Changing a minibinder one step at a time against an NTP transferase domain

The binder covers a patch where an exposed strand of the target runs beside two helices and their neighboring loops. The surface mixes charged side chains with small nonpolar ones and a tryptophan. The target is an NTP transferase domain-containing protein from an unclassified Paenibacillus, and the binder is an 80-residue miniprotein. All structures and binding effects here come from computation, and none has been measured.

Target sequence: MRAVAICLAAGAGSRMGGAKPARELAPGVSLGSAVLSELAASGVERVVAVLRPGDDGTWLPSGAGAARSDPAGCWPPLERVTCPDADQGMAHSLRCGLAAALGSSGDEPRLDAVLIALADQPFTDAALMRRLLARLAERPELDWTACAGTDGLPVPPVALRSTMFDAVWRLSGDQGARKLLRDTTFQGDALHDVPEQMLLDADTPEELERLRQAWERMHSSRSGIA

Starting binder sequence: MTAAERRRAAVREFAEEHAEEMKEKAEEKFEKYPDKSEPIKLELGEIEFTDDDGNEVIVFFFADYDPDDDDFKFKYVYIN

Predicted starting complex, target first:
């Protein structure tokens, strides 16, 4: 299955004073950089980061505008794009991300799927992302795979089969991937065994501090006690 | 030609007919954008038309700005 990852990092972060993807979890690790590292390890052939206007991208791995990975092959290509209309709603970010993921292939799509992740969910890991893609590959009748939230409803990260791309173009305003996952004309499967901790995000400084503490417990010098 | 091949050709011709309009929209939107030092993907909007088979087709237009080239690359996608 040929897939590209889309990291949606265009949220305004207004409750945190802006610049949410750049907020630090640990020295050298931000909300957005944690997610990008996991997407890079998910088996996708490329990663697209969708940024809001005004984000200088200091949280992105170093490299020229085109996606750059270590010559040792640690990362697939990483591309950044700024979406000028991101403030007008999530649909704009999704369309910008999908258009970048399709590249310059014109009207001949080369992708089987896109993997969509949010830059503010730093505990979603590569194993989860591989599970979403693998399930989509194993079940050709499915249009999407996602995680089940605490209310049982599907939440990101999500894999969308190319059969859904037309519906992405049709999104408007504040509509996001969740509207597509509620559309009964598509078949989907949500993973119900994903720990709630993996799906944590942060909208406030207090919530961010909780993520920092959780991150420290997972990655501290005492990690051998786990 | 299959119906899909006819539609693809019709959309290509339609997009070419609107190339000057899209260039103007891209330039207009780009001039209002304050930071031109980063790669930008401009949404130029959508236009609907009816193909020769009577199907409604919606074409979505984009301009990709590359600051290294200081130029636009125009793209489109379509649905029906």
């Amino acid at each position: 299955m040929r897939a590209v990852a889309i990291c949606l990092a265009a949220g305004a972060g207004s409750r945190m004073g802006g610049a949410k993807p750049a907020r630090e979890l640990a020295p050298g690790v931000s909300l957005g950089s944690a997610v990008l590292s996991e997407l890079a390890a998910s088996g996708v052939e490329r990663v697209v980061a969708v940024l809001r206007p005004g984000d200088d991208g200091t949280w992105l791995p170093s490299g020229a505008g085109a996606a750059r990975s270590d010559p040792a092959g640690c990362w697939p290509p990483l591309e950044r794009v700024t979406c000028p209309d991101a403030d007008q709603g999530m649909a704009h970010s999704l369309r910008c991300g999908l258009a970048a993921a399709l590249g310059s292939s014109g009207d001949e799509p080369r992708l089987d799927a896109v993997l969509i992740a949010l830059a503010d969910q730093p505990f979603t890991d590569a194993a989860l992302m591989r599970r979403l893609l693998a399930r989509l590959a194993e079940r050709p009748e499915l249009d999407w795979t996602a995680c089940a939230g605490t209310d049982g409803l599907p939440v990101p990260p999500v894999a969308l089969r190319s059969t859904m791309f037309d519906a992405v173009w049709r999104l408007s305003g504040d509509q996001g991937a969740r509207k597509l996952l509620r559309d009964t004309t598509f078949q989907g499967d949500a993973l119900h065994d994903v720990p709630e901790q993996m799906l944590l995000d942060a909208d406030t400084p207090e919530e961010l501090e909780r993520l920092r503490q959780a991150w420290e417990r997972m990655h501290s010098s005492r990690s051998g006690i786990a | 030609m299959t119906a899909a091949e006819r539609r693809r050709a019709a959309v290509r011709e339609f997009a070419e007919e609107h190339a000057e309009e899209m260039k103007e929209k891209a330039e207009e939107k780009f001039e209002k954008y304050p930071d031109k030092s980063e790669p930008i993907k401009l949404e130029l909007g959508e236009i609907e038309f009816t193909d020769d088979d009577g199907n409604e087709v919606i074409v979505f237009f984009f301009a990709d700005y590359d600051p290294d080239d200081d130029d636009f690359k125009f793209k489109y996608v379509y649905i029906n």

At the outset, the binder's first strand and the loop before it lie along the target's strand, making backbone hydrogen bonds with target Thr82. The second and third strands face the target's helices. Substitutions are always in the binder, and each mutant is compared with the parent sequence, meaning the best design up to that point.

The first mutant is E43Q, and predicted affinity decreases sharply. In the first strand, binder Glu43 forms a salt bridge with the target's Arg95, hydrogen bonds to His92 and rests against His92 and Cys96. It also lies near the like-charged Asp85. Glutamine keeps the shape and removes the charge, and no reliable bound arrangement emerges. The attraction to Arg95 probably outweighs any repulsion from Asp85, and Glu43 stays.

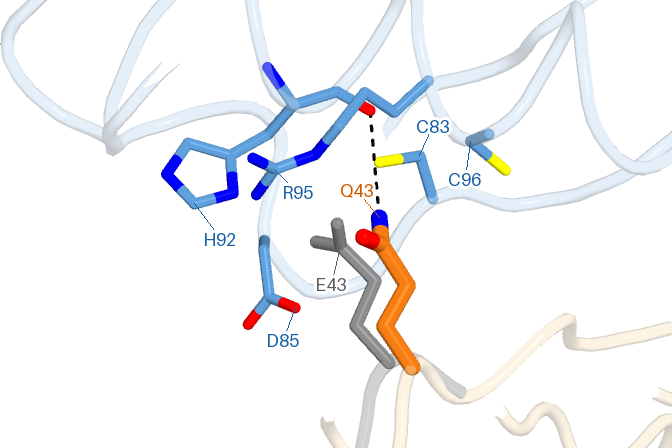
E43Q near target Asp85, His92, Arg95 and Cys96, with the old side chain gray, the new one orange and target residues blue. Each close-up shows one of several predicted models, with close polar atoms joined by dashes; the text counts only contacts that most of the models share.

With E38Q and K75L together, predicted affinity increases. In the loop before the first strand, Glu38 has a salt bridge with target Arg80. Gln38 replaces it with a hydrogen bond and also reaches target Asp56, bonding to its backbone. A neutral amide may suit a spot bordered by both charges. In the third strand, Lys75 rests on target Ser104, while Leu75 only grazes Gly103. Binder Lys41 also gains contact with target Val81. Neither substitution can be credited alone, and both enter the parent sequence.

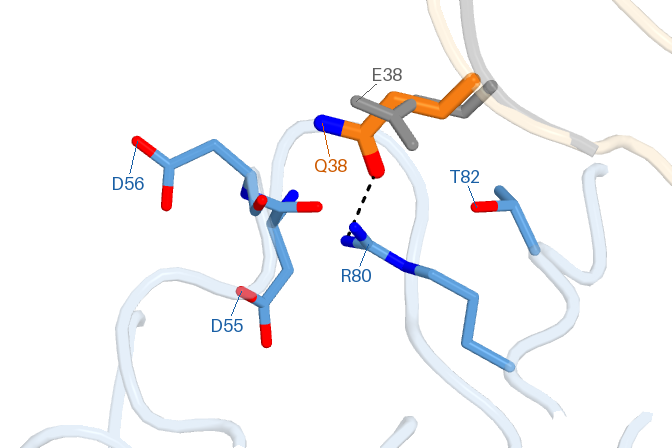
E38Q with target Asp55, Asp56, Arg80 and Thr82.

Combining F60V with Y78H decreases predicted affinity. Phe60, in the second strand, lies against target Trp169, but the smaller valine loses that contact and just brushes Arg95. Position 78, in the third strand, has only a marginal contact with target Asp166 as either residue. Binder Glu46 and Asn80 gain interactions with target Arg95 and Arg170, respectively, while Glu43 loses its hold on His92 and Cys96. Lost aromatic packing is a plausible cause, though Y78H may contribute. The pair is dropped.

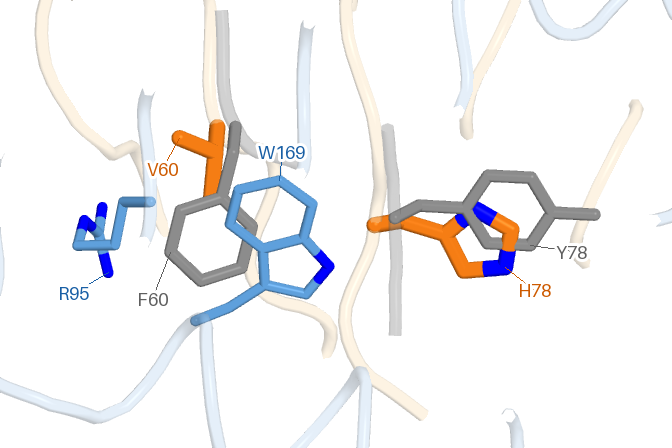
F60V and Y78H with target Arg95 and Trp169.

P39S gives a decrease in predicted affinity and is set aside. Pro39, just before the first strand, sits against target Arg80 and makes a backbone hydrogen bond with Thr82. Serine keeps that bond and adds one to the backbone of target Gly65, and binder Gln38 finds new hydrogen bonds too. However, position 39 no longer rests on Arg80, and Lys41 loses target Val81. Proline's rigid ring may brace this segment in a way that extra polar contacts cannot replace.

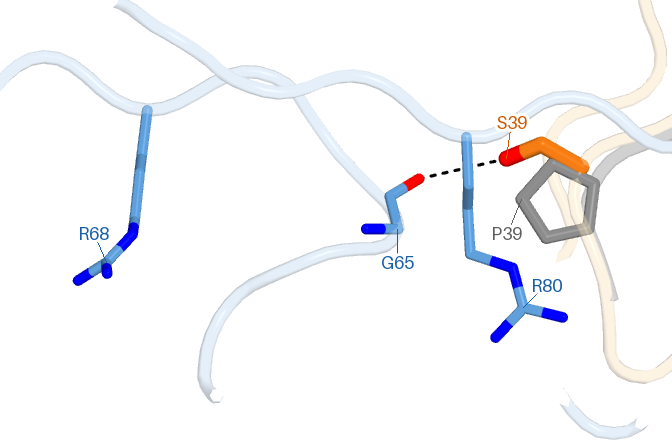
P39S with target Gly65, Arg68 and Arg80.

For K41R, predicted affinity decreases steeply. Lys41, in the first strand, bonds through its backbone to target Thr82 and lays its side chain against Val81, Cys96, Ala99 and Ala100. The arginine mutant has no dependable bound structure to inspect and is discarded. Those neighbors are largely nonpolar, so they may tolerate lysine's hydrocarbon stem but not arginine's broad, charged head.

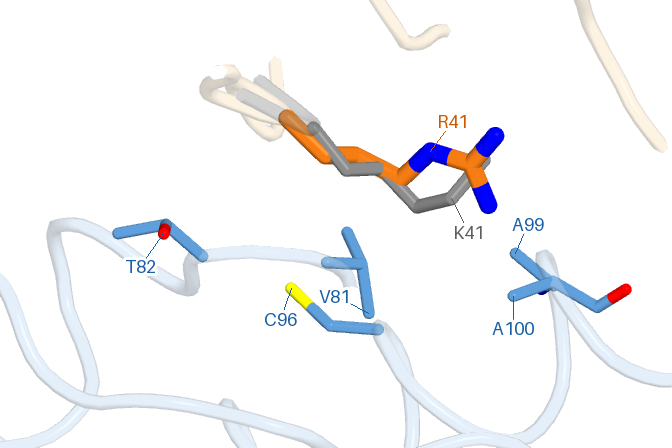
K41R with target Val81, Thr82, Cys96, Ala99 and Ala100.

F60S brings a large decrease in predicted affinity. A small polar serine cannot cover target Trp169 as the phenylalanine ring does, and the binder no longer settles into a convincing position. This single substitution supports a need for nonpolar bulk at position 60, so Phe60 remains.

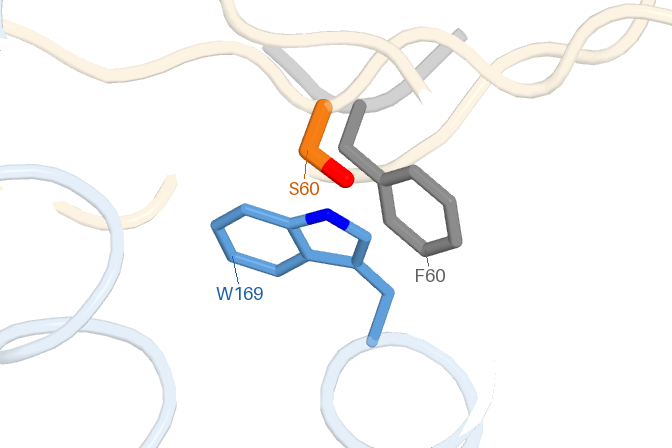
F60S beside target Trp169.

Under F62A, predicted affinity decreases greatly. Phe62, two places along the same strand, contacts both Ala99 and Trp169 of the target. Cutting it back to a methyl group leaves the placement of the binder uncertain. The ring likely fills space between the two target helices, and it is retained.

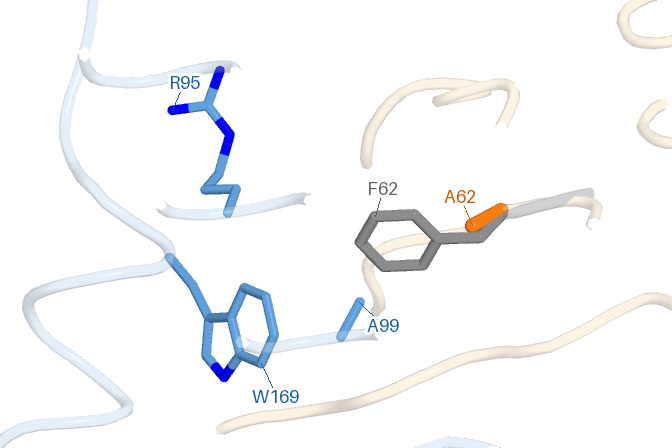
F62A laid onto the parent's bound structure, with target Arg95, Ala99 and Trp169.

Next comes R8H, for which predicted affinity decreases. Arg8, in the binder's first helix, forms a salt bridge with target Glu108. Histidine is shorter and usually neutral, and it makes no lasting contact with the target. Reach and positive charge both seem useful here, and the parent keeps arginine.

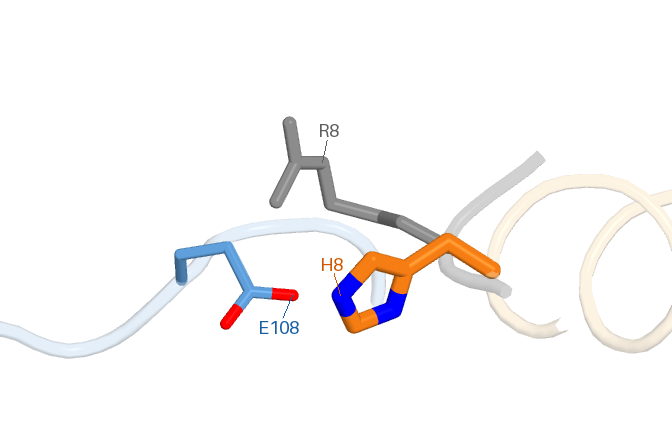
R8H with target Glu108.

E43Q is now tried on the parent carrying Gln38 and Leu75, and predicted affinity again decreases sharply. Glu43 has the same partners as before, target His92, Arg95 and Cys96, and the neutral amide again yields no trustworthy complex. The repeat strengthens the case for a negative charge here, and the substitution is not kept.

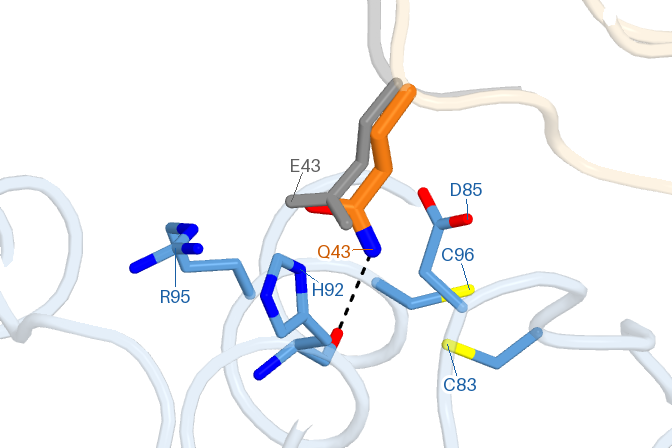
E43Q with target Cys83, Asp85, His92, Arg95 and Cys96.

The double mutant F62Y and I79E shows a large decrease in predicted affinity. In the parent, Phe62 touches target Ala99 and Trp169, and Ile79, in the third strand, lies against Asp166, Trp169 and Arg170. The mutant cannot be placed with confidence. A hydroxyl at position 62 could be costly to bury, and a carboxylate at 79 could be unwelcome beside Asp166 despite the nearby arginine. Either or both may be responsible, and neither is carried forward.

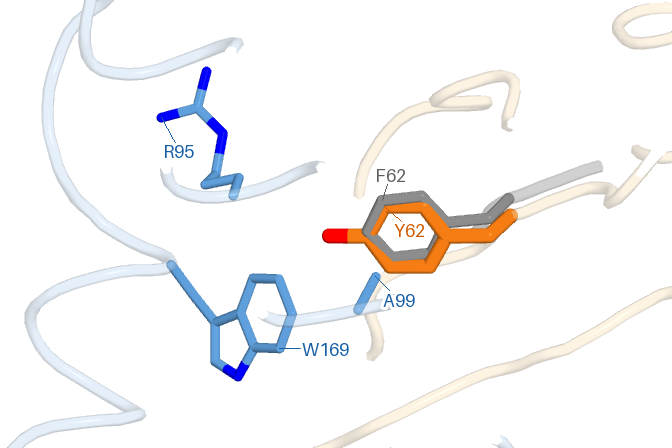
F62Y with target Arg95, Ala99 and Trp169.

K41V increases predicted affinity. Valine keeps the backbone bond with target Thr82 and the packing against Val81 and Cys96, but gives up lysine's contacts with Ala99 and Ala100. Binder Ile79 also loses touch with target Trp169. The gain may come from removing a charge from nonpolar surroundings and from valine's natural preference for strands. Val41 joins the parent sequence.

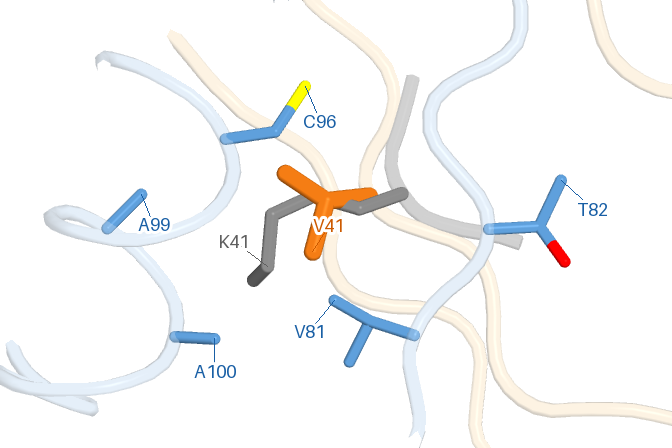
K41V with target Val81, Thr82, Cys96, Ala99 and Ala100.

At the neighboring position, I40T also increases predicted affinity. Ile40 rests on target Pro84, whereas threonine touches both Pro84 and Thr82. Threonine keeps the branched shape that favors a strand, and its smaller, more polar side chain may fit this edge better, although no new hydrogen bond appears. It is carried forward.

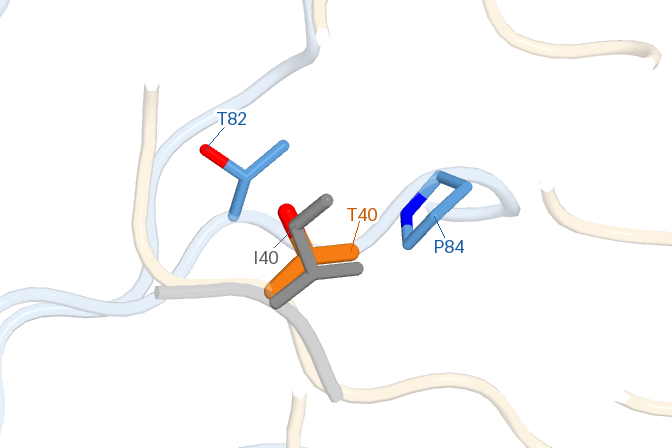
I40T with target Thr82 and Pro84.

When V41Y is introduced, predicted affinity decreases. Tyrosine retains valine's contacts and regains those with target Ala99 and Ala100, so touching more of the target is not enough. Taken with lysine and arginine, this suggests that the site prefers a compact nonpolar side chain to a long or bulky one. Val41 stays.

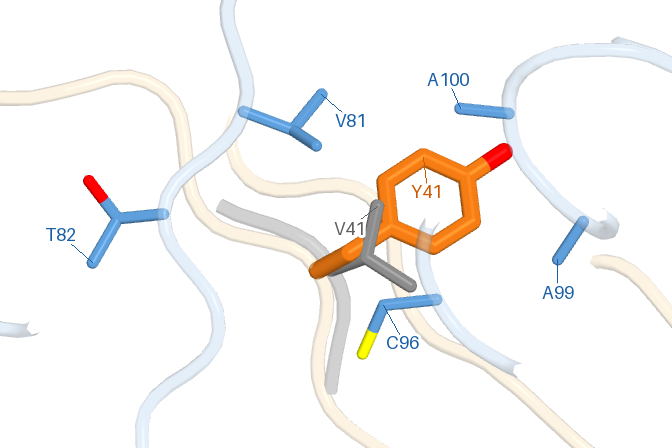
V41Y with target Val81, Thr82, Cys96, Ala99 and Ala100.

Pairing V77L with Y78H decreases predicted affinity by a wide margin. Val77, in the third strand, contacts target Trp169, and leucine keeps this contact while adding Leu102. His78 skims target Gly106 as well as Asp166. These contacts do not explain the loss. Y78H has now appeared in two mutants with lower predicted affinity, but never alone, so its role is unresolved. Both substitutions are dropped.

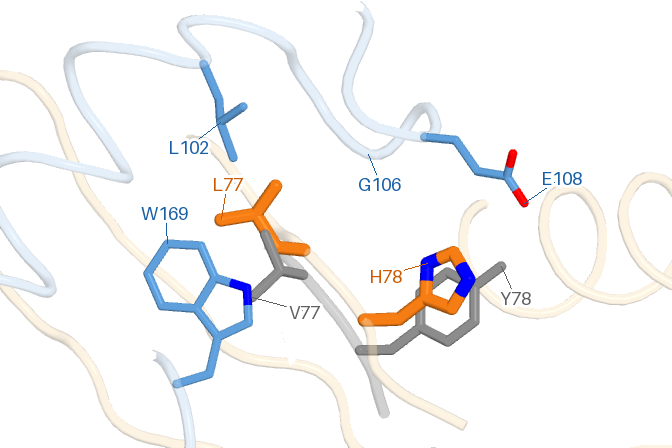
V77L and Y78H with target Leu102, Gly106, Glu108 and Trp169.

With V77Y alone, predicted affinity increases. Where valine touches only target Trp169, tyrosine also reaches Ala99, Leu102, Ser104 and Ser105, and hydrogen bonds to the backbone of Ser104. Binder Phe62 gains contact with target Arg95 as well. A ring with a polar tip seems well matched to a nonpolar surface that ends in a loop with available backbone groups. Tyr77 becomes part of the parent sequence.

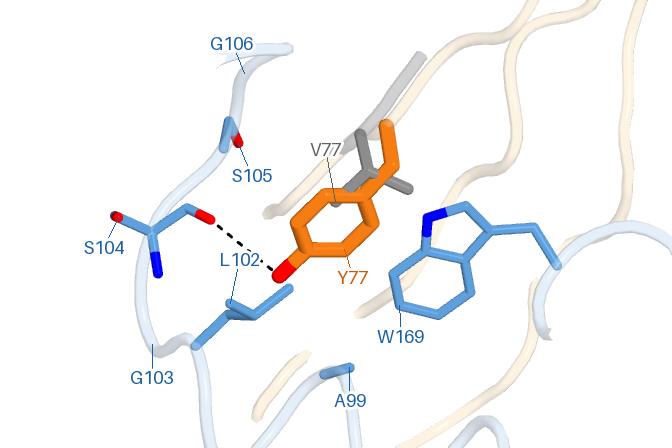
V77Y with target Ala99, Leu102, Ser104, Ser105 and Trp169.

Predicted affinity decreases for E43D with Y76L. Aspartate preserves the salt bridge with target Arg95 and remains near Asp85, but, being shorter, loses His92 and Cys96. In the third strand, Tyr76 rests on target Ser105 and makes backbone hydrogen bonds with Ser105 and Gly106, while Leu76 holds no steady contact. Binder Lys73 and Tyr77 lose their bonds to the same loop, though Leu75 gains contact with target Gly103. With losses at two sites, the cause cannot be assigned, and the parent is unchanged.

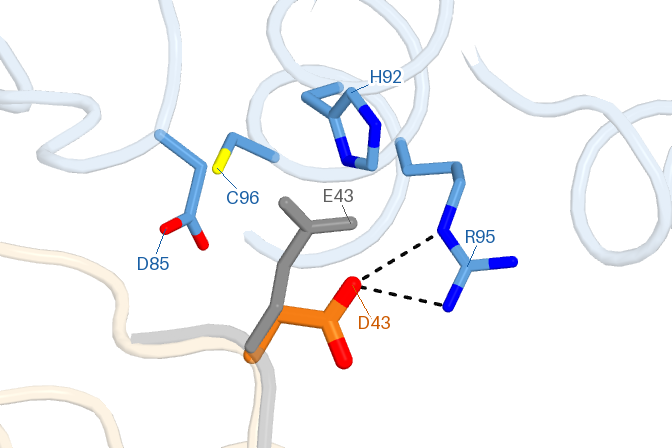
E43D with target Asp85, His92, Arg95 and Cys96.

R8S together with L75F decreases predicted affinity. In this parent, Arg8 pairs with target Asp107, and serine reduces that salt bridge to a hydrogen bond. Phe75 keeps leucine's contact with target Ser104 and adds Ala99. Binder Tyr77 gains a bond to the backbone of target Gly103, but Lys73 loses its own, Tyr76 loses its bond to Gly106, and Phe62 loses Arg95. The missing charge, a loop disturbed by the larger ring, or both could account for the result. Neither substitution is kept.

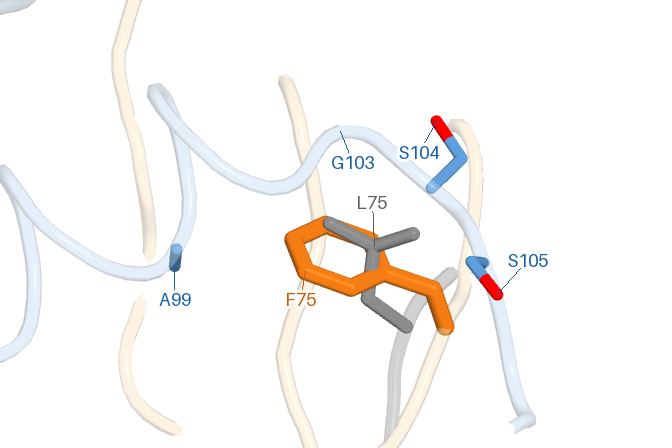
L75F with target Ala99, Gly103, Ser104 and Ser105.

The best design overall carries E38Q, I40T, K41V, K75L and V77Y. Its predicted affinity is much higher than that of the starting binder, and its interface is modelled with confidence.

Final binder sequence: MTAAERRRAAVREFAEEHAEEMKEKAEEKFEKYPDKSQPTVLELGEIEFTDDDGNEVIVFFFADYDPDDDDFKFLYYYIN

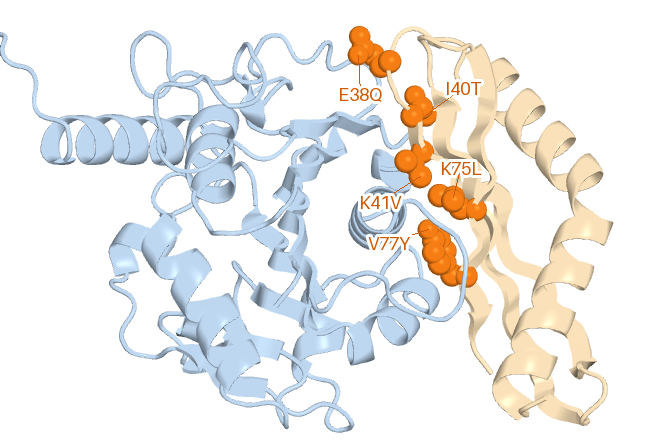
The final complex, with the target pale blue, the binder pale orange and side chains that differ from the start shown as orange spheres.

Along the target's strand, the predictions favor backbone pairing with Thr82, supported in the binder by proline at 39, threonine at 40 and a compact valine at 41. Against the helices, they favor glutamate at 43 to reach target Arg95 and His92, and phenylalanines at 60 and 62 to cover Trp169. Tyrosine at 77 links that tryptophan to the loop around target Ser104, and arginine at 8 meets the acidic Asp107 or Glu108. Gln38 and Leu75 are supported only as a pair, while Tyr76 and Ile79 make contacts whose individual value is untested. The predictions argue against neutralizing position 43, shrinking the rings at 60 or 62, placing a charged or bulky side chain at 41, and giving up Pro39 or Arg8.